How does a small helical protein grip a surface built mostly of strands and crowded with charge? That was the problem posed by this TF-B3 domain-containing protein from Gossypium. Lysines, arginines and glutamates surround a few hydrophobic side chains, and any charge that a binder covers needs compensation for the water it loses.

The target sequence: MVRFSVDEVHEKKLTVTCTESSNPFEELPEGEGRLEAECGHIGSFKLKYSKFGNRMVFSGNDWRKFRNQVVAGGTIHIERLSKTKFGFEVQT

The starting binder, a 65-residue minibinder: SLLREMREARREFRELFRSMGADESDLSIVSFVTESRFQRFAGSMSREELYRSIYNGALFMLSDD

Backbone model:
């Protein structure tokens, strides 16, 4: 699991920064695309992303299921599960 | 300066997408795309190409699935 700081939280948007030297999104192209997220009891959902270096913006209608657990200034953990599927976990 | 150009573009794109019905959450995405495209490509694209790239990126992020 790789640690990300949560920069901004909005109704449809989450902005995060990878704070470690290893970035689970390194194989994703820069710019915009889609990925599948999986989060514990929430299950699987799809997100759109915009990637710039170690910063990511996530958006999508289903992202709210995860966003409600996240606060600005907080930390989330992300791991790569497959080529386009990623596990998301809120750190307490 | 490039920073001033980026800020002007950000304002213009936010107003454009607001006129198209974008809410403040959507406009934060527009800002991110504008800023990142300027930081990455301002030295390697014409302004016309850069603006088109920003518009297309923002539209993708804001489109319904």
């Amino acid at each position: 699991m790789v640690r990300f700081s949560v920069d901004e939280v909005h109704e449809k948007k989450l902005t995060v920064t990878c704070t470690e030297s290893s970035n689970p999104f390194e194989e994703l192209p820069e710019g915009e695309g889609r990925l599948e997220a999986e989060c514990g009891h929430i299950g699987s959902f799809k997100l759109k992303y915009s990637k710039f270096g170690n910063r990511m913006v996530f958006s999508g209608n289903d992202w709210r299921k995860f966003r409600n657990q996240v606060v600005a200034g907080g930390t989330i953990h992300i791991e790569r599960l497959s080529k386009t599927k990623f596990g998301f976990e809120v750190q307490t | 300066s490039l920073l001033r150009e980026m800020r002007e573009a950000r304002r213009e794109f936010r107003e454009l997408f607001r006129s198209m019905g974008a809410d403040e959450s959507d406009l934060s995405i527009v800002s991110f795309v504008t800023e990142s495209r300027f930081q990455r490509f301002a030295g390697s694209m014409s302004r016309e190409e850069l603006y088109r790239s920003i518009y297309n990126g923002a539209l993708f992020m804001l489109s319904d699935d």

All structures here were computer models, and every binding effect was predicted from them rather than measured.

At the start, the binder's second helix ran past target Lys13, Val57 and Phe52, while its third helix and tail lay against target Glu32 and Lys48. Each variant was made from the best design so far, the current lead, and compared with it. Mutations always refer to the binder.

## Position 29

We begin with isoleucine 29 to valine, at a second-helix residue that rested against target Lys13. The mutation was predicted to improve binding, and the variant became the current lead. Valine kept the same contact with one carbon fewer. Perhaps the smaller side chain fitted more comfortably, but the contacts did not explain the gain.

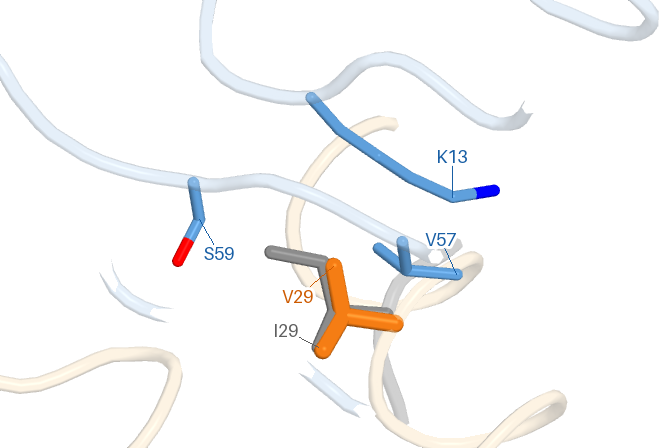
Isoleucine 29 to valine near target Lys13, Val57 and Ser59, with the old side chain gray, the new one orange and target residues blue. Here and below, any dashes link polar atoms that lie close in one sampled model; the text counts only contacts that most of the models share.

## Positions 28 and 32

Next came serine 28 to alanine and phenylalanine 32 to alanine. The serine touched target Lys13, and the ring lay across target Ser50, Phe52, Arg55 and Val57. Predicted binding was severely impaired, and no reliable bound arrangement emerged. Removing so much hydrophobic surface at 32 was the likelier cause, though the two mutations were not separated.

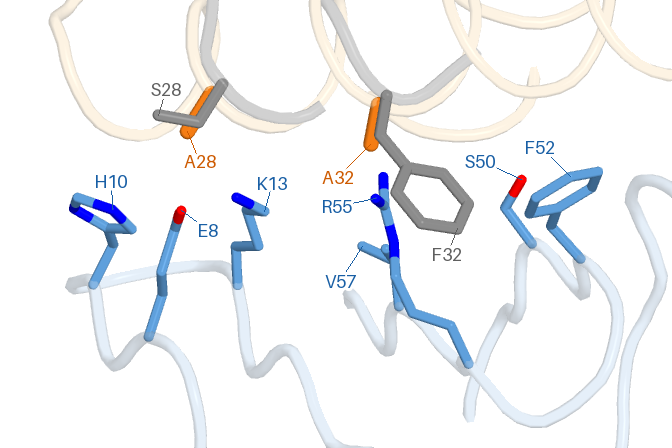
The alanine mutations at 28 and 32, with target Lys13, Ser50, Phe52, Arg55 and Val57.

## Positions 29 and 61

This variant combined valine 29 to glutamate, beside target Lys13, with methionine 61 to leucine. The third-helix methionine contacted target Glu32, Lys48, Tyr49, Ser50 and Val57, and made a backbone hydrogen bond with Ser59. The pair was predicted to impair binding greatly, leaving the binder's placement uncertain. Glutamate may have been costly to bury, or branched leucine may have lacked methionine's reach.

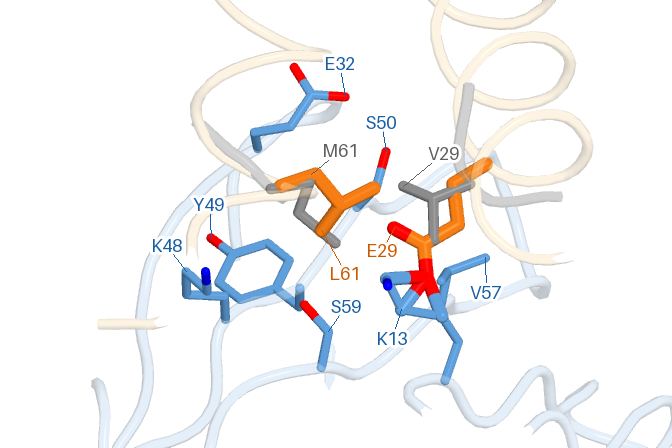
Valine 29 to glutamate and methionine 61 to leucine, with target Lys13, Glu32, Lys48 and Val57.

## Positions 29 and 39

Valine 29 to isoleucine restored the original residue beside target Lys13, while glutamine 39 to arginine changed a neighbor of target Phe52. Together they were predicted to impair binding. Isoleucine now also reached target Val57, and arginine still met Phe52. Undoing the earlier gain might account for the loss, so arginine's share was unclear.

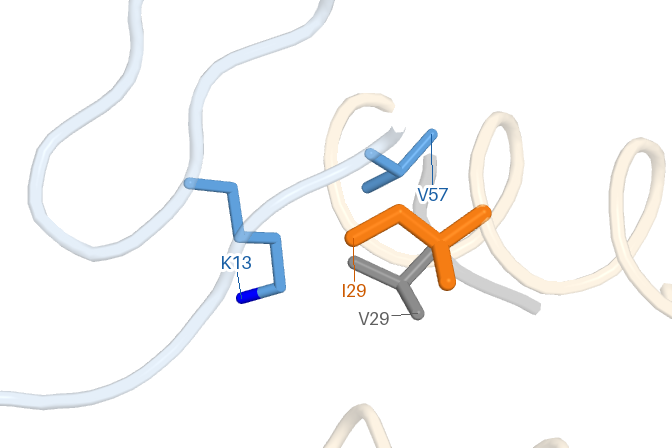
Valine 29 to isoleucine, with target Lys13 and Val57.

## Positions 28 and 39

Now consider serine 28 to methionine and glutamine 39 to tyrosine, replacing polar residues against target Lys13 and Phe52, respectively. Binding was predicted to improve, and both mutations entered the current lead.

Methionine brushed target Glu8, His10, Lys13, Thr15 and Val57, and tyrosine lay against Phe52. Elsewhere, binder Val33 met target Glu32, and binder Asp23 no longer sat close to the like-charged target Glu11. Added nonpolar contact plausibly helped, although neither mutation could be credited alone.

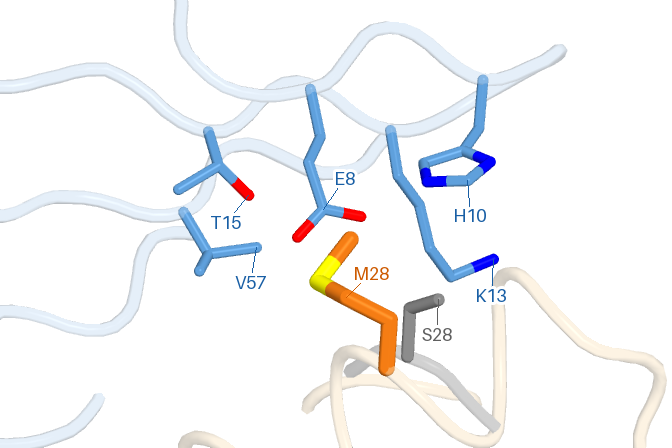
Serine 28 to methionine, with target Glu8, His10, Lys13, Thr15 and Val57.

## Position 64

In the tail, aspartate 64 to tryptophan replaced a residue that only grazed target Lys48 and Asn61. The prediction was for greatly impaired binding. Tryptophan settled against Asn61, but neighboring binder Asp65 lost its salt bridges to target Arg34 and Lys48. The bulky ring probably displaced the tail, so even a lightly engaged residue could matter through its neighbor.

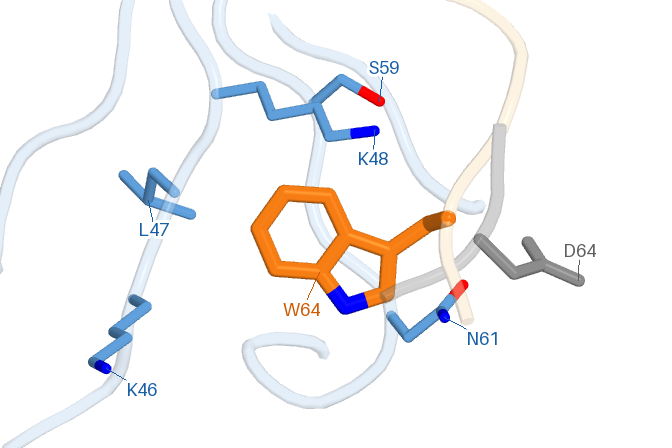
Aspartate 64 to tryptophan, with target Lys46, Leu47, Lys48, Ser59 and Asn61.

## Positions 13 and 45

Phenylalanine 13 to leucine, in the first helix, came with methionine 45 to glutamate, in a loop. Neither original residue had a persistent contact with the target. The variant was predicted to improve binding and became the current lead.

The new residues also stayed off the interface. Binder Ser25 gained contact with target Lys13, while binder Arg40 left target Phe52. A subtle adjustment of the binder's fold was possible, but the contacts offered no clear explanation.

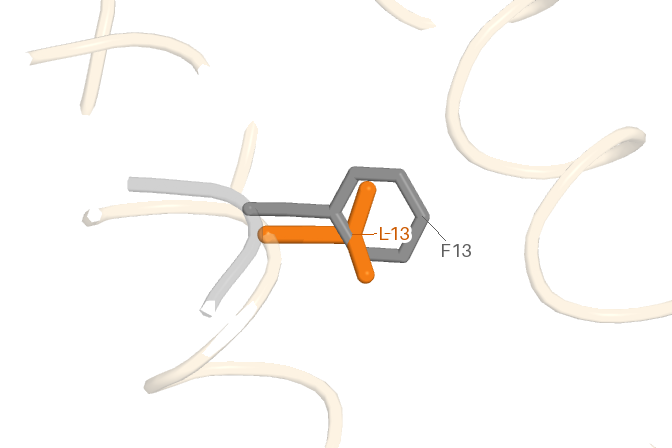
Phenylalanine 13 to leucine, with no target residue near enough to be drawn.

## Position 35

Glutamate 35 to phenylalanine altered a second-helix residue that touched target Phe52 and formed a salt bridge with Arg55. Predicted binding was essentially unchanged, and the current lead stayed. The ring only skimmed Phe52, and binder Phe32 lost contact with target Met56. Apparently the salt bridge was dispensable.

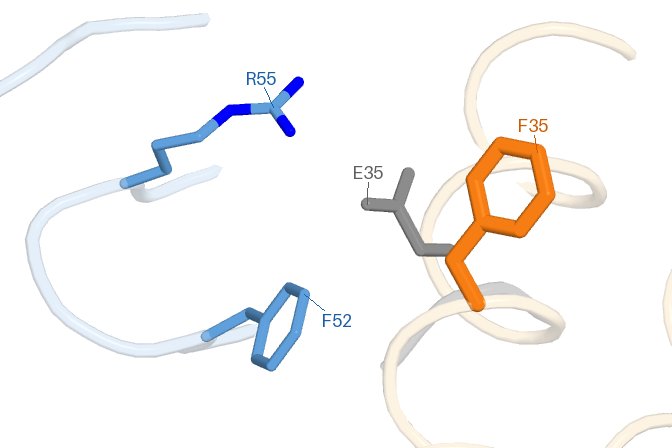
Glutamate 35 to phenylalanine, with target Phe52 and Arg55.

## Positions 57 and 65

Glycine 57 to aspartate was paired with aspartate 65 to arginine. The third-helix glycine sat just within reach of target Glu32, and the terminal aspartate bridged to target Arg34 and Lys48. The variant was predicted to impair binding sharply, and its position on the target was unresolved. Each mutation could have put like charges together, so repulsion at either site was plausible.

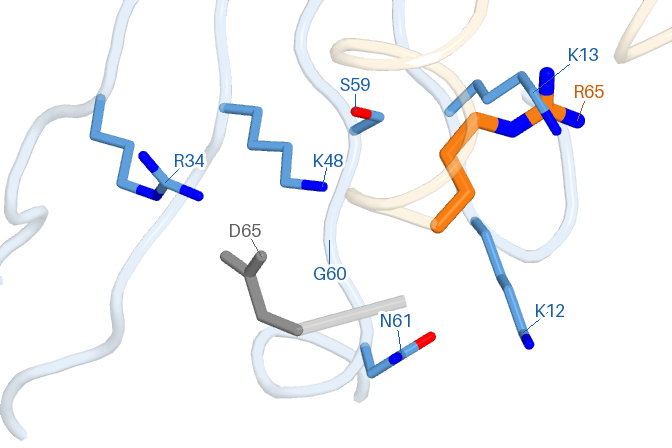
Aspartate 65 to arginine, overlaid on the earlier design's pose, with target Lys12, Arg34 and Lys48.

## Positions 60 and 63

Here the mutations were phenylalanine 60 to leucine and serine 63 to glutamate. The third-helix ring covered target Glu32, Gly33, Arg34 and Lys48, and both residues made backbone hydrogen bonds with Lys48. The pair was predicted to leave binding about the same and was not kept.

Both hydrogen bonds survived, though leucine touched only Lys48. Binder Glu35 lost contact with target Phe52, and binder Arg37 lost its salt bridge to target Glu32. A smaller hydrophobic residue seemed tolerable at 60, unless the glutamate masked a cost.

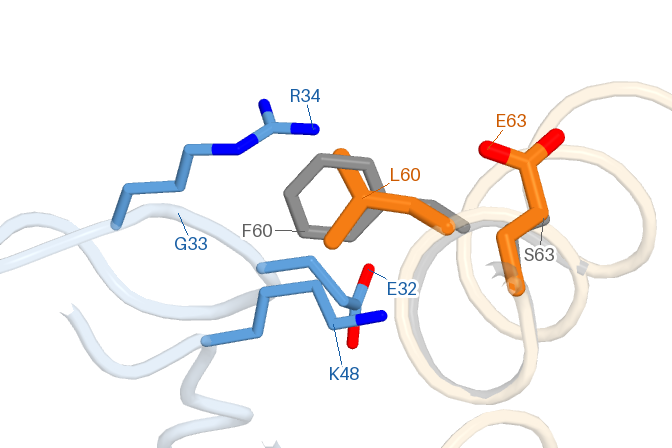
Phenylalanine 60 to leucine and serine 63 to glutamate, with target Glu32, Gly33, Arg34 and Lys48.

## Positions 35 and 63

Glutamate 35 to isoleucine came with serine 63 to arginine. The glutamate engaged target Phe52 and Arg55, while the serine had its backbone hydrogen bond with target Lys48. This combination was predicted to improve binding and became the current lead.

Isoleucine gave up the salt bridge but stayed against Phe52, and arginine preserved the backbone bond. A compact hydrophobic neighbor may have suited Phe52, although arginine could also have contributed.

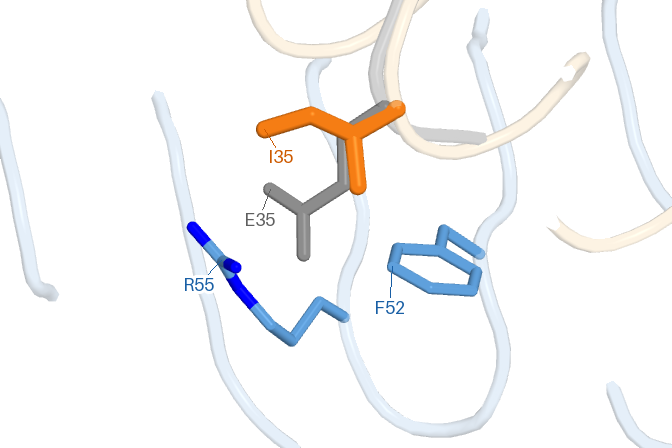
Glutamate 35 to isoleucine, with target Phe52 and Arg55.

## Positions 60 and 62

Phenylalanine 60 to proline was tried with leucine 62 to methionine. The ring spanned target Glu32, Gly33, Arg34 and Lys48, whereas the leucine only grazed target Lys13 and Lys48. Binding was predicted to be heavily impaired, with no dependable model of the complex. Proline lacks a backbone amide hydrogen and distorts helices, making it the stronger suspect.

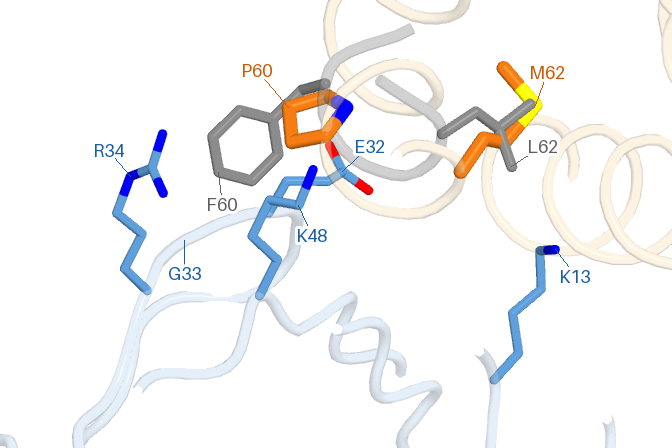
Phenylalanine 60 to proline and leucine 62 to methionine, overlaid on the earlier design's pose, with target Lys13, Glu32, Arg34 and Lys48.

## Positions 39 and 61

Tyrosine 39 to methionine changed a partner of target Phe52, and methionine 61 to arginine changed the residue nestled among target Glu32, Lys48, Tyr49, Ser50 and Val57. These mutations were predicted to impair binding severely, and the binder found no convincing placement. Burying a positive charge near Lys48 may have been costly, as may losing the ring at 39.

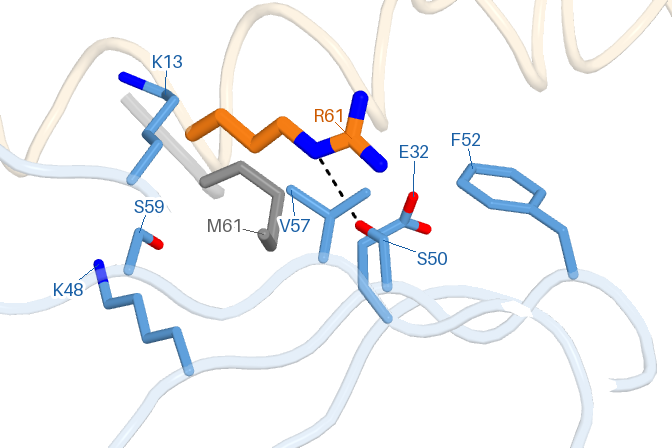
Methionine 61 to arginine, with target Glu32, Lys48, Ser50, Val57 and Ser59.

## Positions 32 and 40

We turn to phenylalanine 32 to tryptophan and arginine 40 to tyrosine. The phenylalanine contacted target Ser50, Phe52, Arg55, Met56 and Val57, and the arginine lay against target Glu30. Predicted binding was greatly impaired.

Yet tryptophan reached target Thr15 and hydrogen-bonded to Ser50, while tyrosine hydrogen-bonded to Glu30 and touched Phe52. Binder Met28 lost target Val57. The larger ring may have crowded its site, or the positive charge near Glu30 may have been missed.

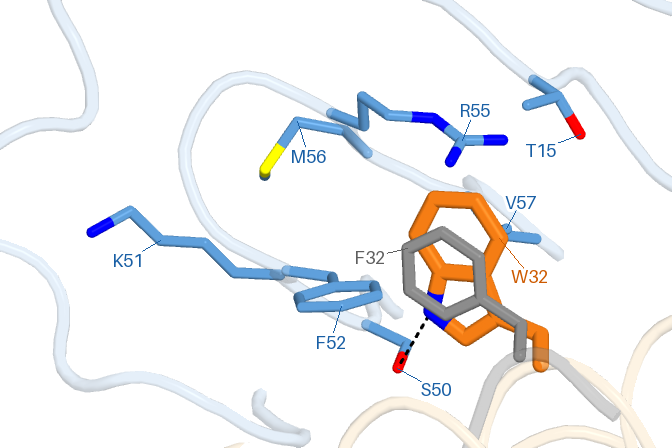
Phenylalanine 32 to tryptophan, with target Thr15, Ser50, Phe52, Arg55, Met56 and Val57.

## Positions 63 and 64

Arginine 63 to tyrosine and aspartate 64 to asparagine replaced tail residues that made, respectively, a backbone hydrogen bond with target Lys48 and a salt bridge with target Lys12. The pair was predicted to impair binding substantially.

Both interactions disappeared, leaving tyrosine glancing off Lys48 and asparagine off target Arg34 and Lys48. Binder Ser25 also lost target Lys13, and binder Met28 lost target Val57, suggesting that the disturbance spread beyond the tail.

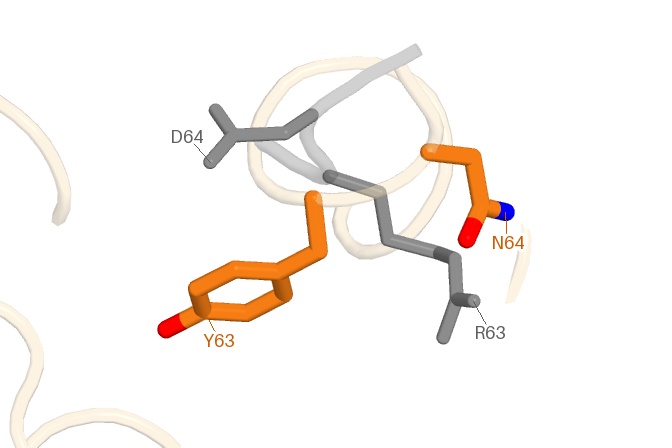
Arginine 63 to tyrosine and aspartate 64 to asparagine, with the old binder overlaid on the new pose and no target residue near enough to be drawn.

## Positions 32 and 65

Phenylalanine 32 to alanine was combined with aspartate 65 to tyrosine. The ring occupied the patch around target Phe52 and Val57, and the aspartate paired with target Arg34 and Lys48. Binding was predicted to be drastically impaired, and no trustworthy arrangement was found. Losing the ring, the acidic side chain or both could explain this.

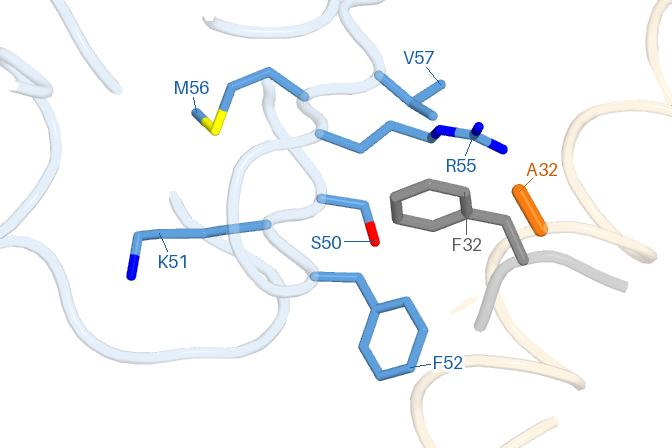
Phenylalanine 32 to alanine, with target Ser50, Phe52, Arg55, Met56 and Val57.

## Positions 26 and 36

On the second helix, aspartate 26 to leucine replaced a salt-bridge partner of target Lys13, and serine 36 to valine replaced a neighbor of target Phe52. The variant was predicted to impair binding greatly, with its bound position uncertain. Leucine could not pair with the lysine's charge, and branched valine may have needed more room than serine.

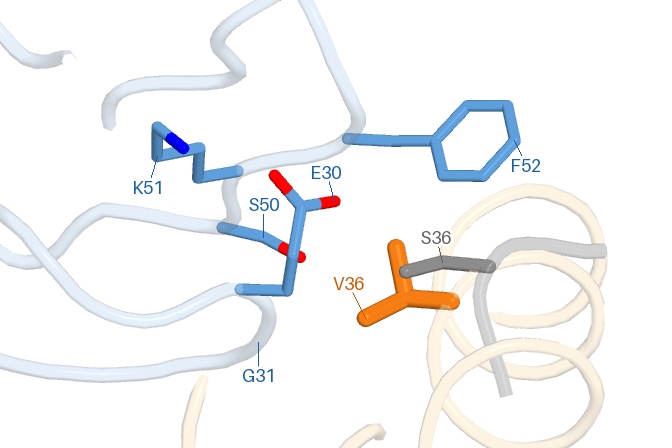
Serine 36 to valine, with target Glu30, Gly31, Ser50, Lys51 and Phe52.

## Positions 26 and 39

Aspartate 26 to glutamate lengthened the acid paired with target Lys13, while tyrosine 39 to tryptophan enlarged the ring against target Phe52. Conservative as they looked, they were predicted to impair binding severely.

Glutamate touched Lys13 without a salt bridge, and binder Ser25 lost its hold on that lysine. Tryptophan stayed against Phe52. Binder Arg40 gained a hydrogen bond to the backbone of target Glu30, but binder Arg63 came close to the like-charged target Lys48. Precise geometry around Lys13 may have mattered, though tryptophan could have caused the shift.

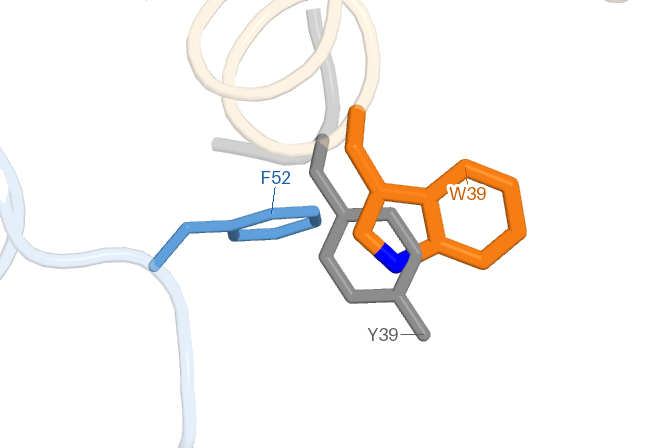
Tyrosine 39 to tryptophan, with target Phe52.

## Position 60

Phenylalanine 60 to asparagine put a small polar residue where the ring had covered target Glu32, Gly33, Arg34 and Lys48. This single mutation was predicted to impair binding greatly. The backbone hydrogen bond with Lys48 remained, and binder Met61 gained another, but the packing vanished. Since the leucine variant had retained packing on Lys48 and was tolerated, hydrophobic cover for that lysine's carbon chain probably mattered.

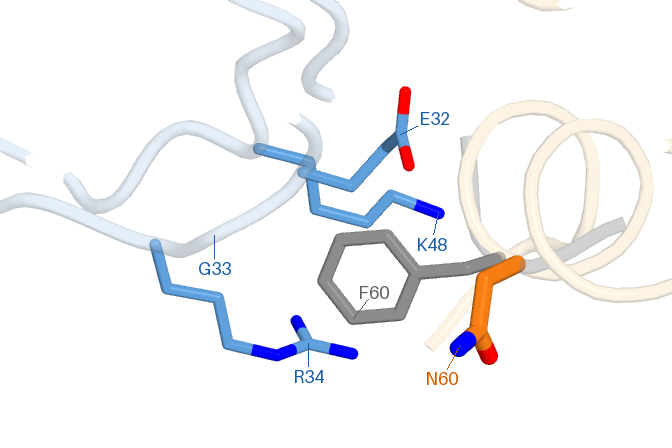
Phenylalanine 60 to asparagine, with target Glu32, Gly33, Arg34 and Lys48.

## What the target asked of a binder

The best design overall carried Leu13, Met28, Val29, Ile35, Tyr39, Glu45 and Arg63. It was predicted to bind far better than the start, with a confidently modelled interface.

Its sequence: SLLREMREARRELRELFRSMGADESDLMVVSFVTISRFYRFAGSESREELYRSIYNGALFMLRDD

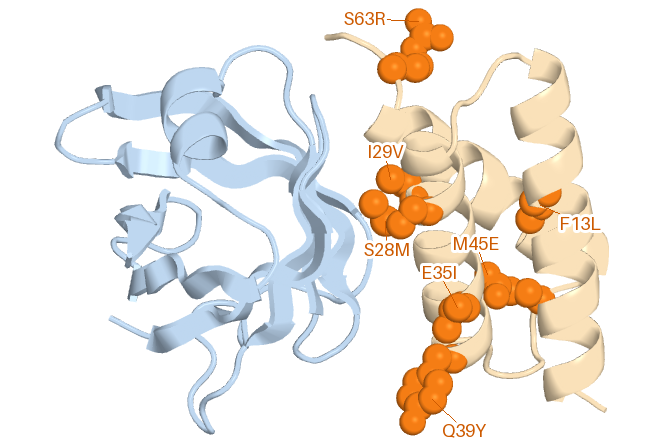
The final complex, with the target pale blue, the binder pale orange and side chains that differ from the start shown as orange spheres.

The predictions favored a hydrophobic core of contacts. Binder Phe32 covered the patch around target Phe52 and Val57, and binder Met61 reached between target Glu32, Lys48 and Val57. Every variant replacing either fared badly, though always with a second mutation. Position 60 needed a hydrophobic side chain against target Lys48, with phenylalanine retained and leucine apparently acceptable. Binder Ile35, Tyr39 and the small Ser36 lined target Phe52, while binder Met28 and Val29 lay along target Lys13.

At the edges, the predictions favored aspartates at binder positions 26, 64 and 65, facing target Lys13, Lys12, and Arg34 with Lys48, respectively. They also favored preserving the backbone hydrogen bonds from binder positions 60 and 63 to target Lys48, and from 61 to target Ser59.

The clearest things to avoid were asparagine at 60 and tryptophan at 64, each predicted to be damaging alone. Paired mutations also cautioned against proline at 60, new charges at 29, 57 or 61, and tryptophan at 32 or 39. On this surface, the predictions favored side chains that fitted while leaving neighboring interactions intact.